Mutating a minibinder against nicotinate-nucleotide adenylyltransferase

The starting design is a minibinder of 76 residues: MTKPEEELLKAVDEYLENGRDEKSFKELKSKFIDVPDDAGLPPNLYAGVSKENTLELIKDYLEKNGFEEFYKKLSQ

Its target is nicotinate-nucleotide adenylyltransferase from an unclassified Pseudomonas: MYEIAVYGGAFNPPHIGHVNVMLEAARLARRVLVVPSFRHPDGKQMADHALRVDWLQRIVTHLQAAAISVSDVEQQLAADQPGPVYSYALLDHLAASLGVADRQLALVVGPDVLQQLPRFYQGEALLRRFAVISIAEQAPVRSSLLRERLLQGEALPEHWLAPGLNPLNYRHYAVAGH

Predicted complex (target, then binder):
């Protein structure tokens, strides 16, 4: 069992698939840090970081899972540099700031990402220094599908939504560019 | 097929039609980044990836997700 699992993602919006990953990660580590990305790596628009943090906090509170918490740490890291918050830099910061041994800090990825990790920026260095947890995708829903349906005024299957958020939270995406 | 997947496939065709130039590659990468936006994939992993590795990641995705014609075209 790892000390800390780091679950990064856009969470734009969160959905049931993200909750499934959080819960499985909590079976493999003493703590799970859910870390919403501060900005899109290509500079595209996302819901505000503070809003996505708030949504994730509502979800975690609803789950009553003491091992799972939300971190806004990327906001601080992004203020210190232009450009993306690279995953290696995030893990390096968290290992130091939380006082966790490198091998006890695990990045959560999907199986396809683990297989290809050496192709990602600093992926080999990440594998040599930190742990990596592979959690299979378990949901038929994606954030992009939710955003698309909401923009078009379409109904959402209730079982796709993240427990702890209500439909009013998702209506953020029903309005394009107002 | 998801909307980001649809946009990816269009960007593959545009990349090939434009002679694999840097402008169309940047658009292709931009569309690909949005495709794996679900569980277990931190979006920051795609930042800083080389053109060569980006193309290999796209080809792997196309092959594994049943986009065989696009995989073959991009692999030529």
């Amino acid at each position: 069992m790892y000390e800390i699992a780091v679950y990064g993602g856009a969470f734009n919006p969160p959905h049931i698939g993200h909750v499934n990953v959080m819960l499985e990660a909590a079976r493999l580590a003493r703590r799970v840090l859910v870390v919403p990305s501060f900005r899109h790596p290509d500079g595209k628009q996302m819901a505000d970081h503070a809003l996505r943090v708030d949504w994730l906090q509502r979800i975690v509170t609803h789950l009553q899972a003491a091992a799972i918490s939300v971190s806004d740490v990327e906001q601080q890291l992004a203020a210190d540099q232009p450009g993306p918050v690279y995953s290696y830099a995030l893990l390096d910061h968290l290992a130091a700031s939380l006082g966790v041994a490198d091998r006890q800090l695990a990045l959560v990825v999907g199986p396809d990402v683990l297989q290809q990790l050496p192709r990602f920026y600093q992926g080999e260095a990440l594998l040599r220094r930190f742990a990596v947890i592979s959690i299979a995708e378990q949901a038929p829903v994606r954030s992009s599908l939710l955003r698309e349906r909401l923009l078009q005024g379409e109904a959402l299957p209730e079982h796709w939504l993240a427990p702890g958020l209500n439909p009013l939270n998702y209506r953020h995406y029903a309005v394009a560019g107002h | 097929m998801t909307k980001p997947e649809e946009e990816l496939l269009k960007a593959v065709d545009e990349y090939l039609e434009n002679g694999r130039d840097e402008k169309s590659f940047k658009e292709l990468k931009s569309k690909f980044i949005d495709v794996p936006d679900d569980a277990g994939l931190p979006p920051n992993l795609y930042a800083g990836v080389s053109k060569e590795n980006t193309l290999e990641l796209i080809k792997d995705y196309l092959e594994k997700n049943g986009f065989e014609e696009f995989y073959k075209k991009l692999s030529q």

Every structure and binding outcome here is computed, and none comes from an experiment.

The binder lays its loop from G40 to V49 across target residues including G8, E74, Y86 and F120. Its second helix meets the target's D42, K44 and R142, its third runs along Q116 and R119, and its first touches S144 and E148.

1. Problem: S30, in the binder's second helix, hydrogen-bonds to the target's D42 and K44. What does S30D do? Solution: Computed binding goes down, so serine stays. Aspartate forms a salt bridge with K44 but gives up the hydrogen bonds. A hydroxyl probably suits this mixed pair of charges better than a carboxylate, which may repel D42.

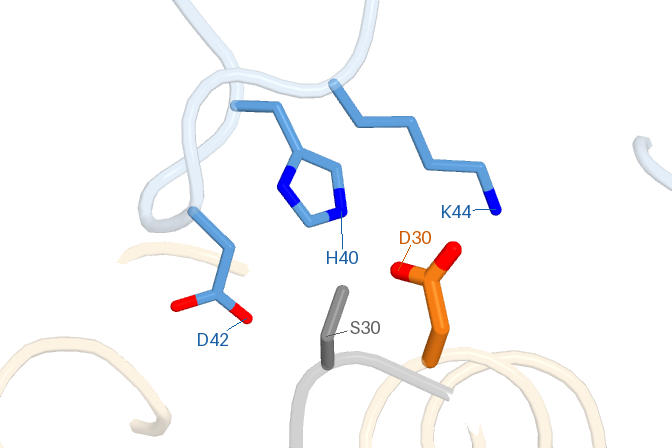
S30D beside the target's H40, D42 and K44, with the old side chain gray, the new one orange and target residues blue. Dashes in these pictures mark polar contacts in a single prediction; the text goes by what most predictions agree on, which may be fewer bonds.

2. Problem: P42, in the binder's loop, rests against the target's G8 and L107. How does P42N fare? Solution: It scores above the start and becomes the best design so far. N42 lies against G8 and G9, while binder D37 trades its salt bridge to target R147 for contacts with R142 and S143. Glycines leave backbone exposed, which may suit a small polar amide.

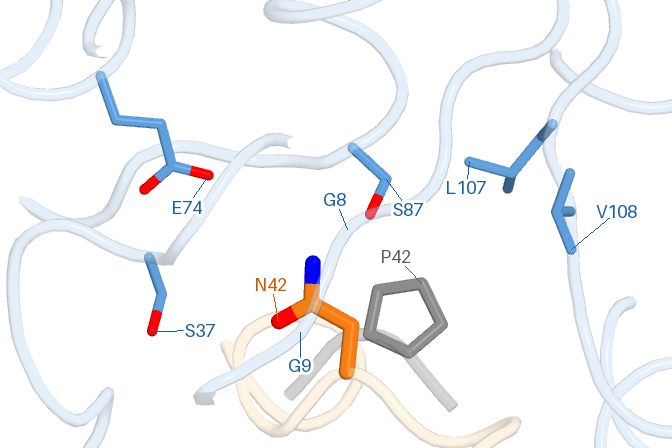
P42N among target residues including G8, G9 and L107.

3. Problem: Binder V12, in the first helix, has no lasting target contact, and loop residue L41 leans on the target's V113. What follows from V12I+L41E? Solution: Predicted affinity is higher, and both mutations are carried forward. I12 remains off the interface, and E41 only grazes target G9. These contacts do not explain the gain, and neither mutation can be credited alone.

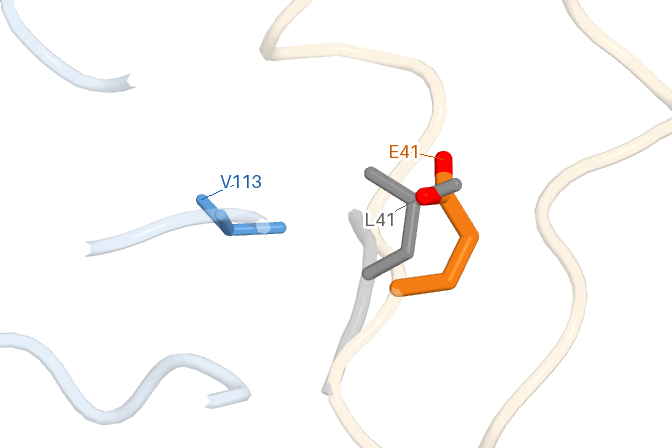
L41E with the target's V113.

4. Problem: N53, in the binder's third helix, hydrogen-bonds to both the side chain and the backbone of target R119. What happens with N53V? Solution: The calculation strongly disfavors it, and asparagine stays. The binder can no longer be placed reliably, so its new contacts are unknown. Valine's side chain cannot form hydrogen bonds, suggesting that those to R119 anchor this helix.

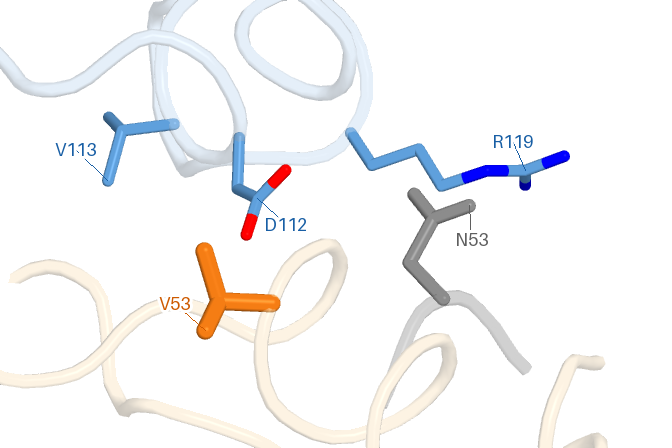
N53V laid onto the earlier design's pose, with the target's D112, V113 and R119.

5. Problem: P36, in the binder's second helix, makes no consistent contact with the target. How does P36A compare? Solution: Computed binding goes up, making this the best design so far. Alanine makes no consistent contact either, and binder D34 loses its hydrogen bond to target H40. The benefit may be internal, since alanine fits a helix more readily than proline.

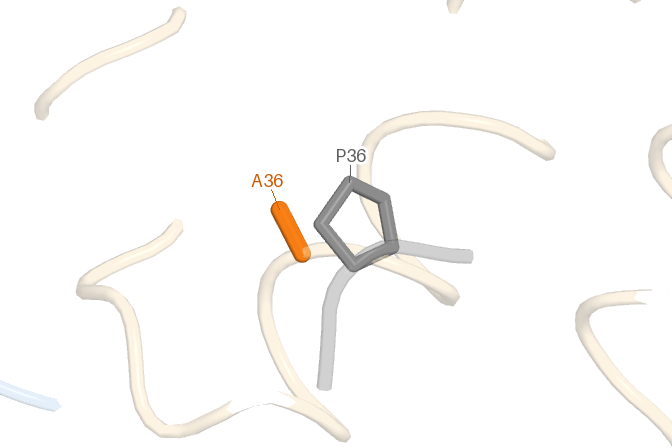
P36A, with no target residue near enough to draw.

6. Problem: L57, in the binder's third helix, nestles against the target's Q116, R119 and F120. What is the effect of L57I? Solution: Predicted affinity is about the same, and leucine stays. Isoleucine loses Q116 but still reaches R119 and F120, which apparently is enough for a hydrophobic side chain here.

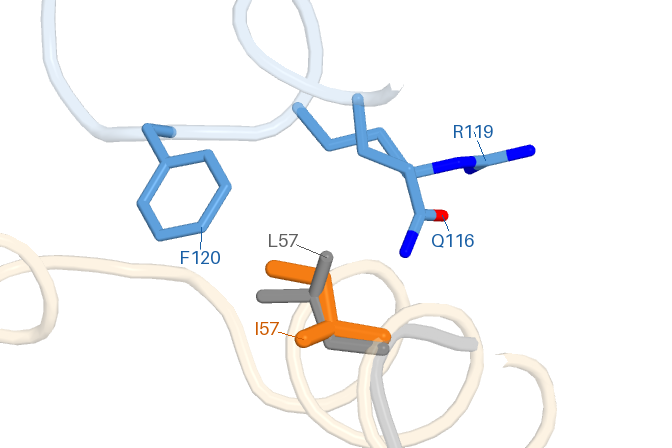
L57I with the target's Q116, R119 and F120.

7. Problem: Binder E56, on the same helix, lies against target R119. Where does E56I land? Solution: It scores roughly level with the best design so far and is not kept. Isoleucine still touches R119, although binder L57 loses that contact and binder D60 lets go of target Q116. The negative charge at position 56 seems dispensable.

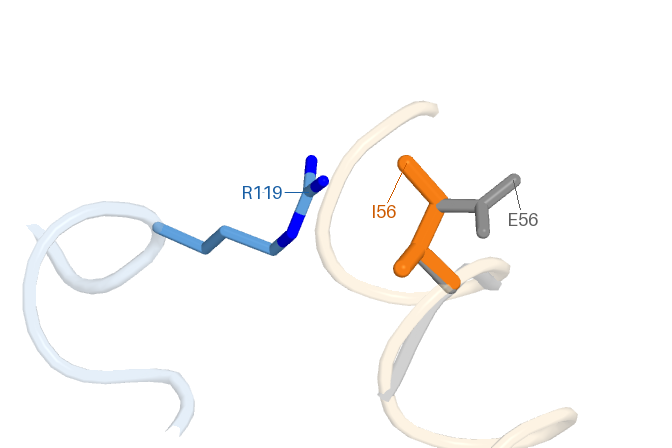
E56I beside the target's R119.

8. Problem: E56D keeps that charge next to target R119 but shortens the side chain. Does the prediction move? Solution: Computed binding is essentially unchanged, so glutamate remains. Aspartate keeps the contact and adds a salt bridge to R119. Such a pair may gain little overall, because both charges already interact well with water.

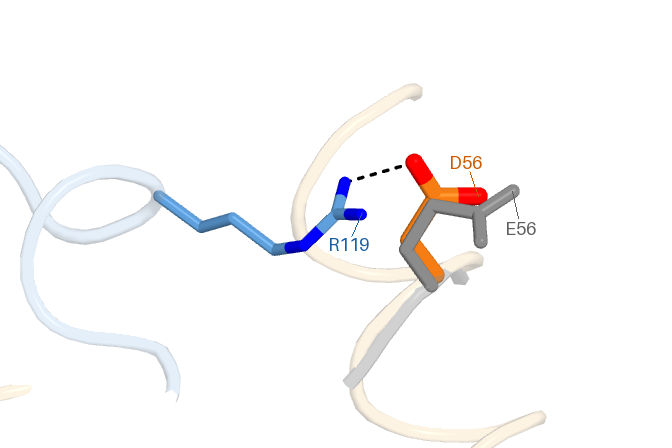
E56D beside the target's R119.

9. Problem: N44, in the binder's loop, hydrogen-bonds to the target's E74 and the backbone of V85. What does N44K bring? Solution: Predicted affinity is lower, and asparagine stays. Lysine keeps the V85 bond, touches S87 and forms a salt bridge with E74, but binder P4 and D38 lose packing against target S144. Accommodating the longer side chain may shift the binder at a cost elsewhere.

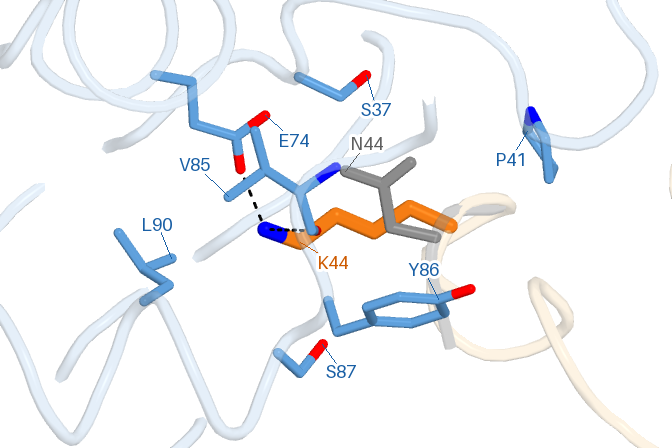
N44K among target residues including E74, V85 and S87.

10. Problem: K64, in the binder's third helix, forms a salt bridge with target D112 and a hydrogen bond with Q115. How does K64N fare? Solution: The calculation has no clear preference, and lysine is retained. The shorter asparagine loses both interactions and finds no regular partner, so those bonds probably contribute little.

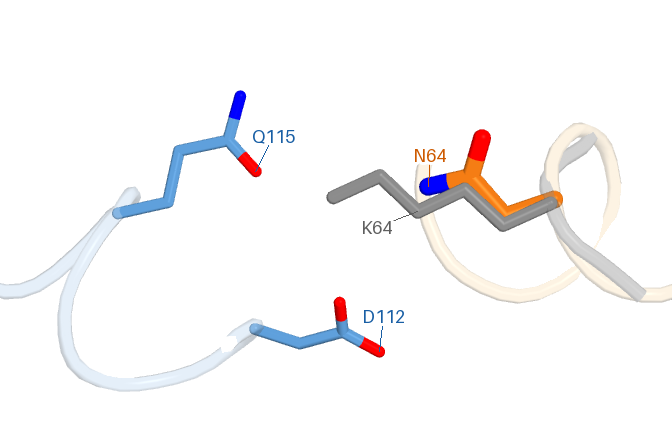
K64N with the target's D112 and Q115.

11. Problem: Binder D60 hydrogen-bonds to target Q116 and sits near the like charge of D112. What comes of D60N? Solution: It scores about even with the best design so far, and aspartate stays. Asparagine removes the pairing of like charges and still touches Q116, but loses the hydrogen bond. The two effects may cancel, or both may be small.

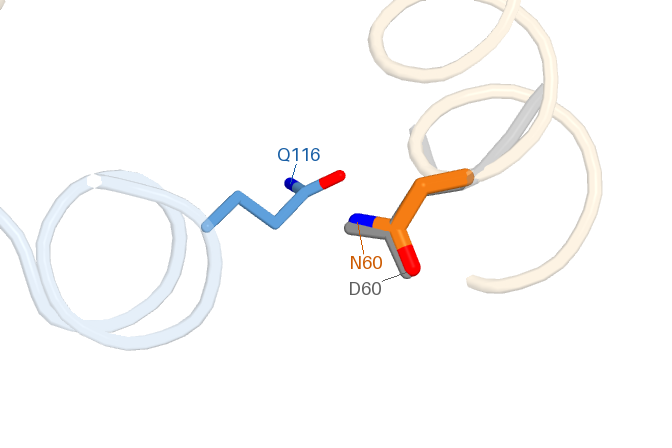
D60N beside the target's Q116.

12. Problem: P43, in the binder's loop, fits against the target's A10, H40 and P41. What does P43I change? Solution: Predicted affinity holds about steady, and proline remains. Isoleucine keeps those partners and also reaches S37 and M46, while some hydrogen bonds elsewhere are lost. The site seems to accept another nonpolar residue without rewarding the extra contact.

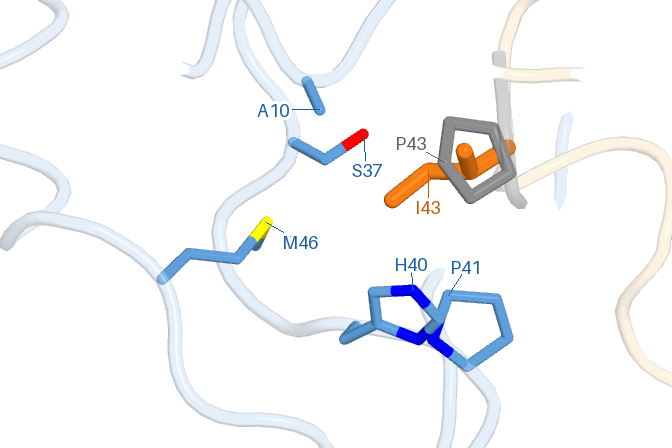
P43I with the target's A10, S37, H40, P41 and M46.

13. Problem: What if the same proline, against target A10, H40 and P41, undergoes P43R? Solution: Computed binding goes down sharply, and the mutation is dropped. Arginine touches H40 and P41 but loses A10. Since isoleucine is tolerated, the likely trouble is a long, charged side chain in a snug site, rather than the loss of proline itself.

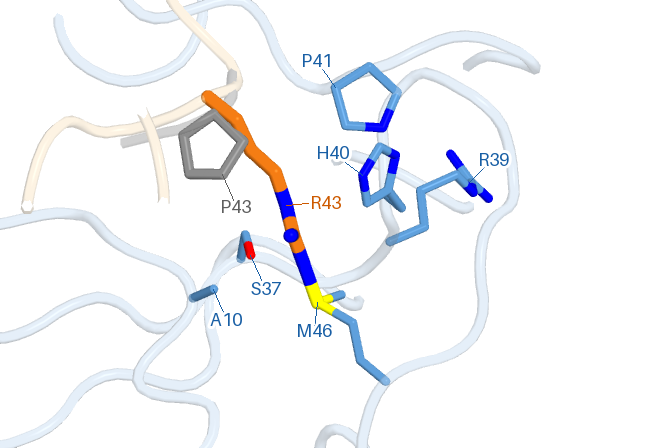
P43R among target residues including A10, R39, H40 and P41.

14. Problem: D38, in the binder's second helix, hydrogen-bonds to the side chain and backbone of target S144, and through its own backbone to R142. How does D38Q compare? Solution: It is disfavored by the calculation, so aspartate stays. Glutamine holds on to R142 but loses S144 entirely. A short carboxylate probably fits the hydrogen-bond donors there better than a longer, neutral amide.

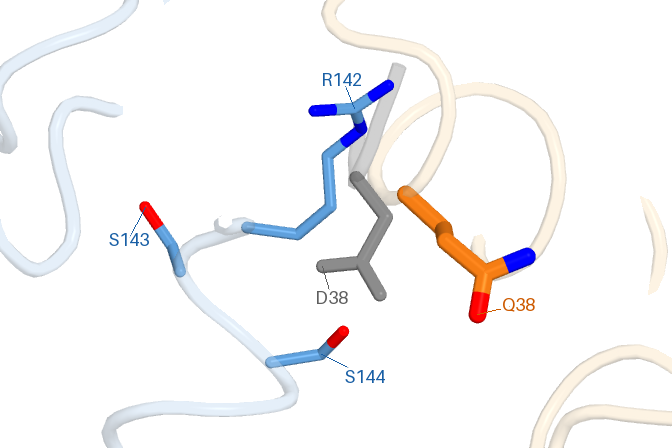
D38Q with the target's R142, S143 and S144.

15. Problem: Binder I33, on that same helix, only brushes the target's H40 and D42. What results from I33K? Solution: It scores below the best design so far and is set aside. Lysine forms a salt bridge with D42, while binder P43 loses target A10 and binder D60 loses its hydrogen bond to Q116. The new pair may not repay the disturbance to the wider fit.

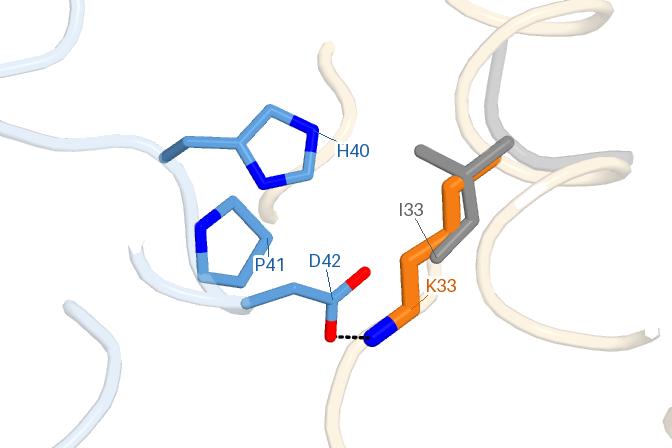
I33K with the target's H40, P41 and D42.

The best design overall carries V12I+P36A+L41E+P42N: MTKPEEELLKAIDEYLENGRDEKSFKELKSKFIDVADDAGENPNLYAGVSKENTLELIKDYLEKNGFEEFYKKLSQ

It scores far above the start, and its interface is predicted with confidence. In this complex, binder E41 touches target V113 and hydrogen-bonds to the backbone of G110.

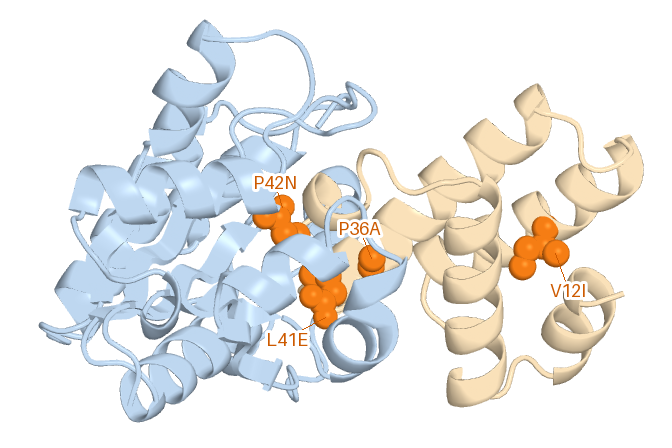
The whole final complex, with the target pale blue, the binder pale orange and side chains that differ from the start as orange spheres.

What, then, does this target want from a binder? The predictions favor short polar side chains with well-placed hydrogen bonds: binder S30 facing target D42 and K44, D38 facing S144, N44 facing E74 and V85, and especially N53 facing R119. In the binder's loop, they favor asparagine over proline at 42 and a nonpolar residue, proline or isoleucine, at 43. They also favor alanine at 36, and I12 with E41 as a pair. Binder L45, Y46, V49 and L57 supply hydrophobic cover for target F120, though only position 57 is varied here.

Binder positions 56, 60 and 64 tolerate the mutations tried. The changes to avoid, according to the predictions, are above all valine at 53 and arginine at 43, followed by glutamine at 38 and the new charges tried at 30, 33 and 44. Each of those three charges gains a salt bridge, yet lowers predicted affinity.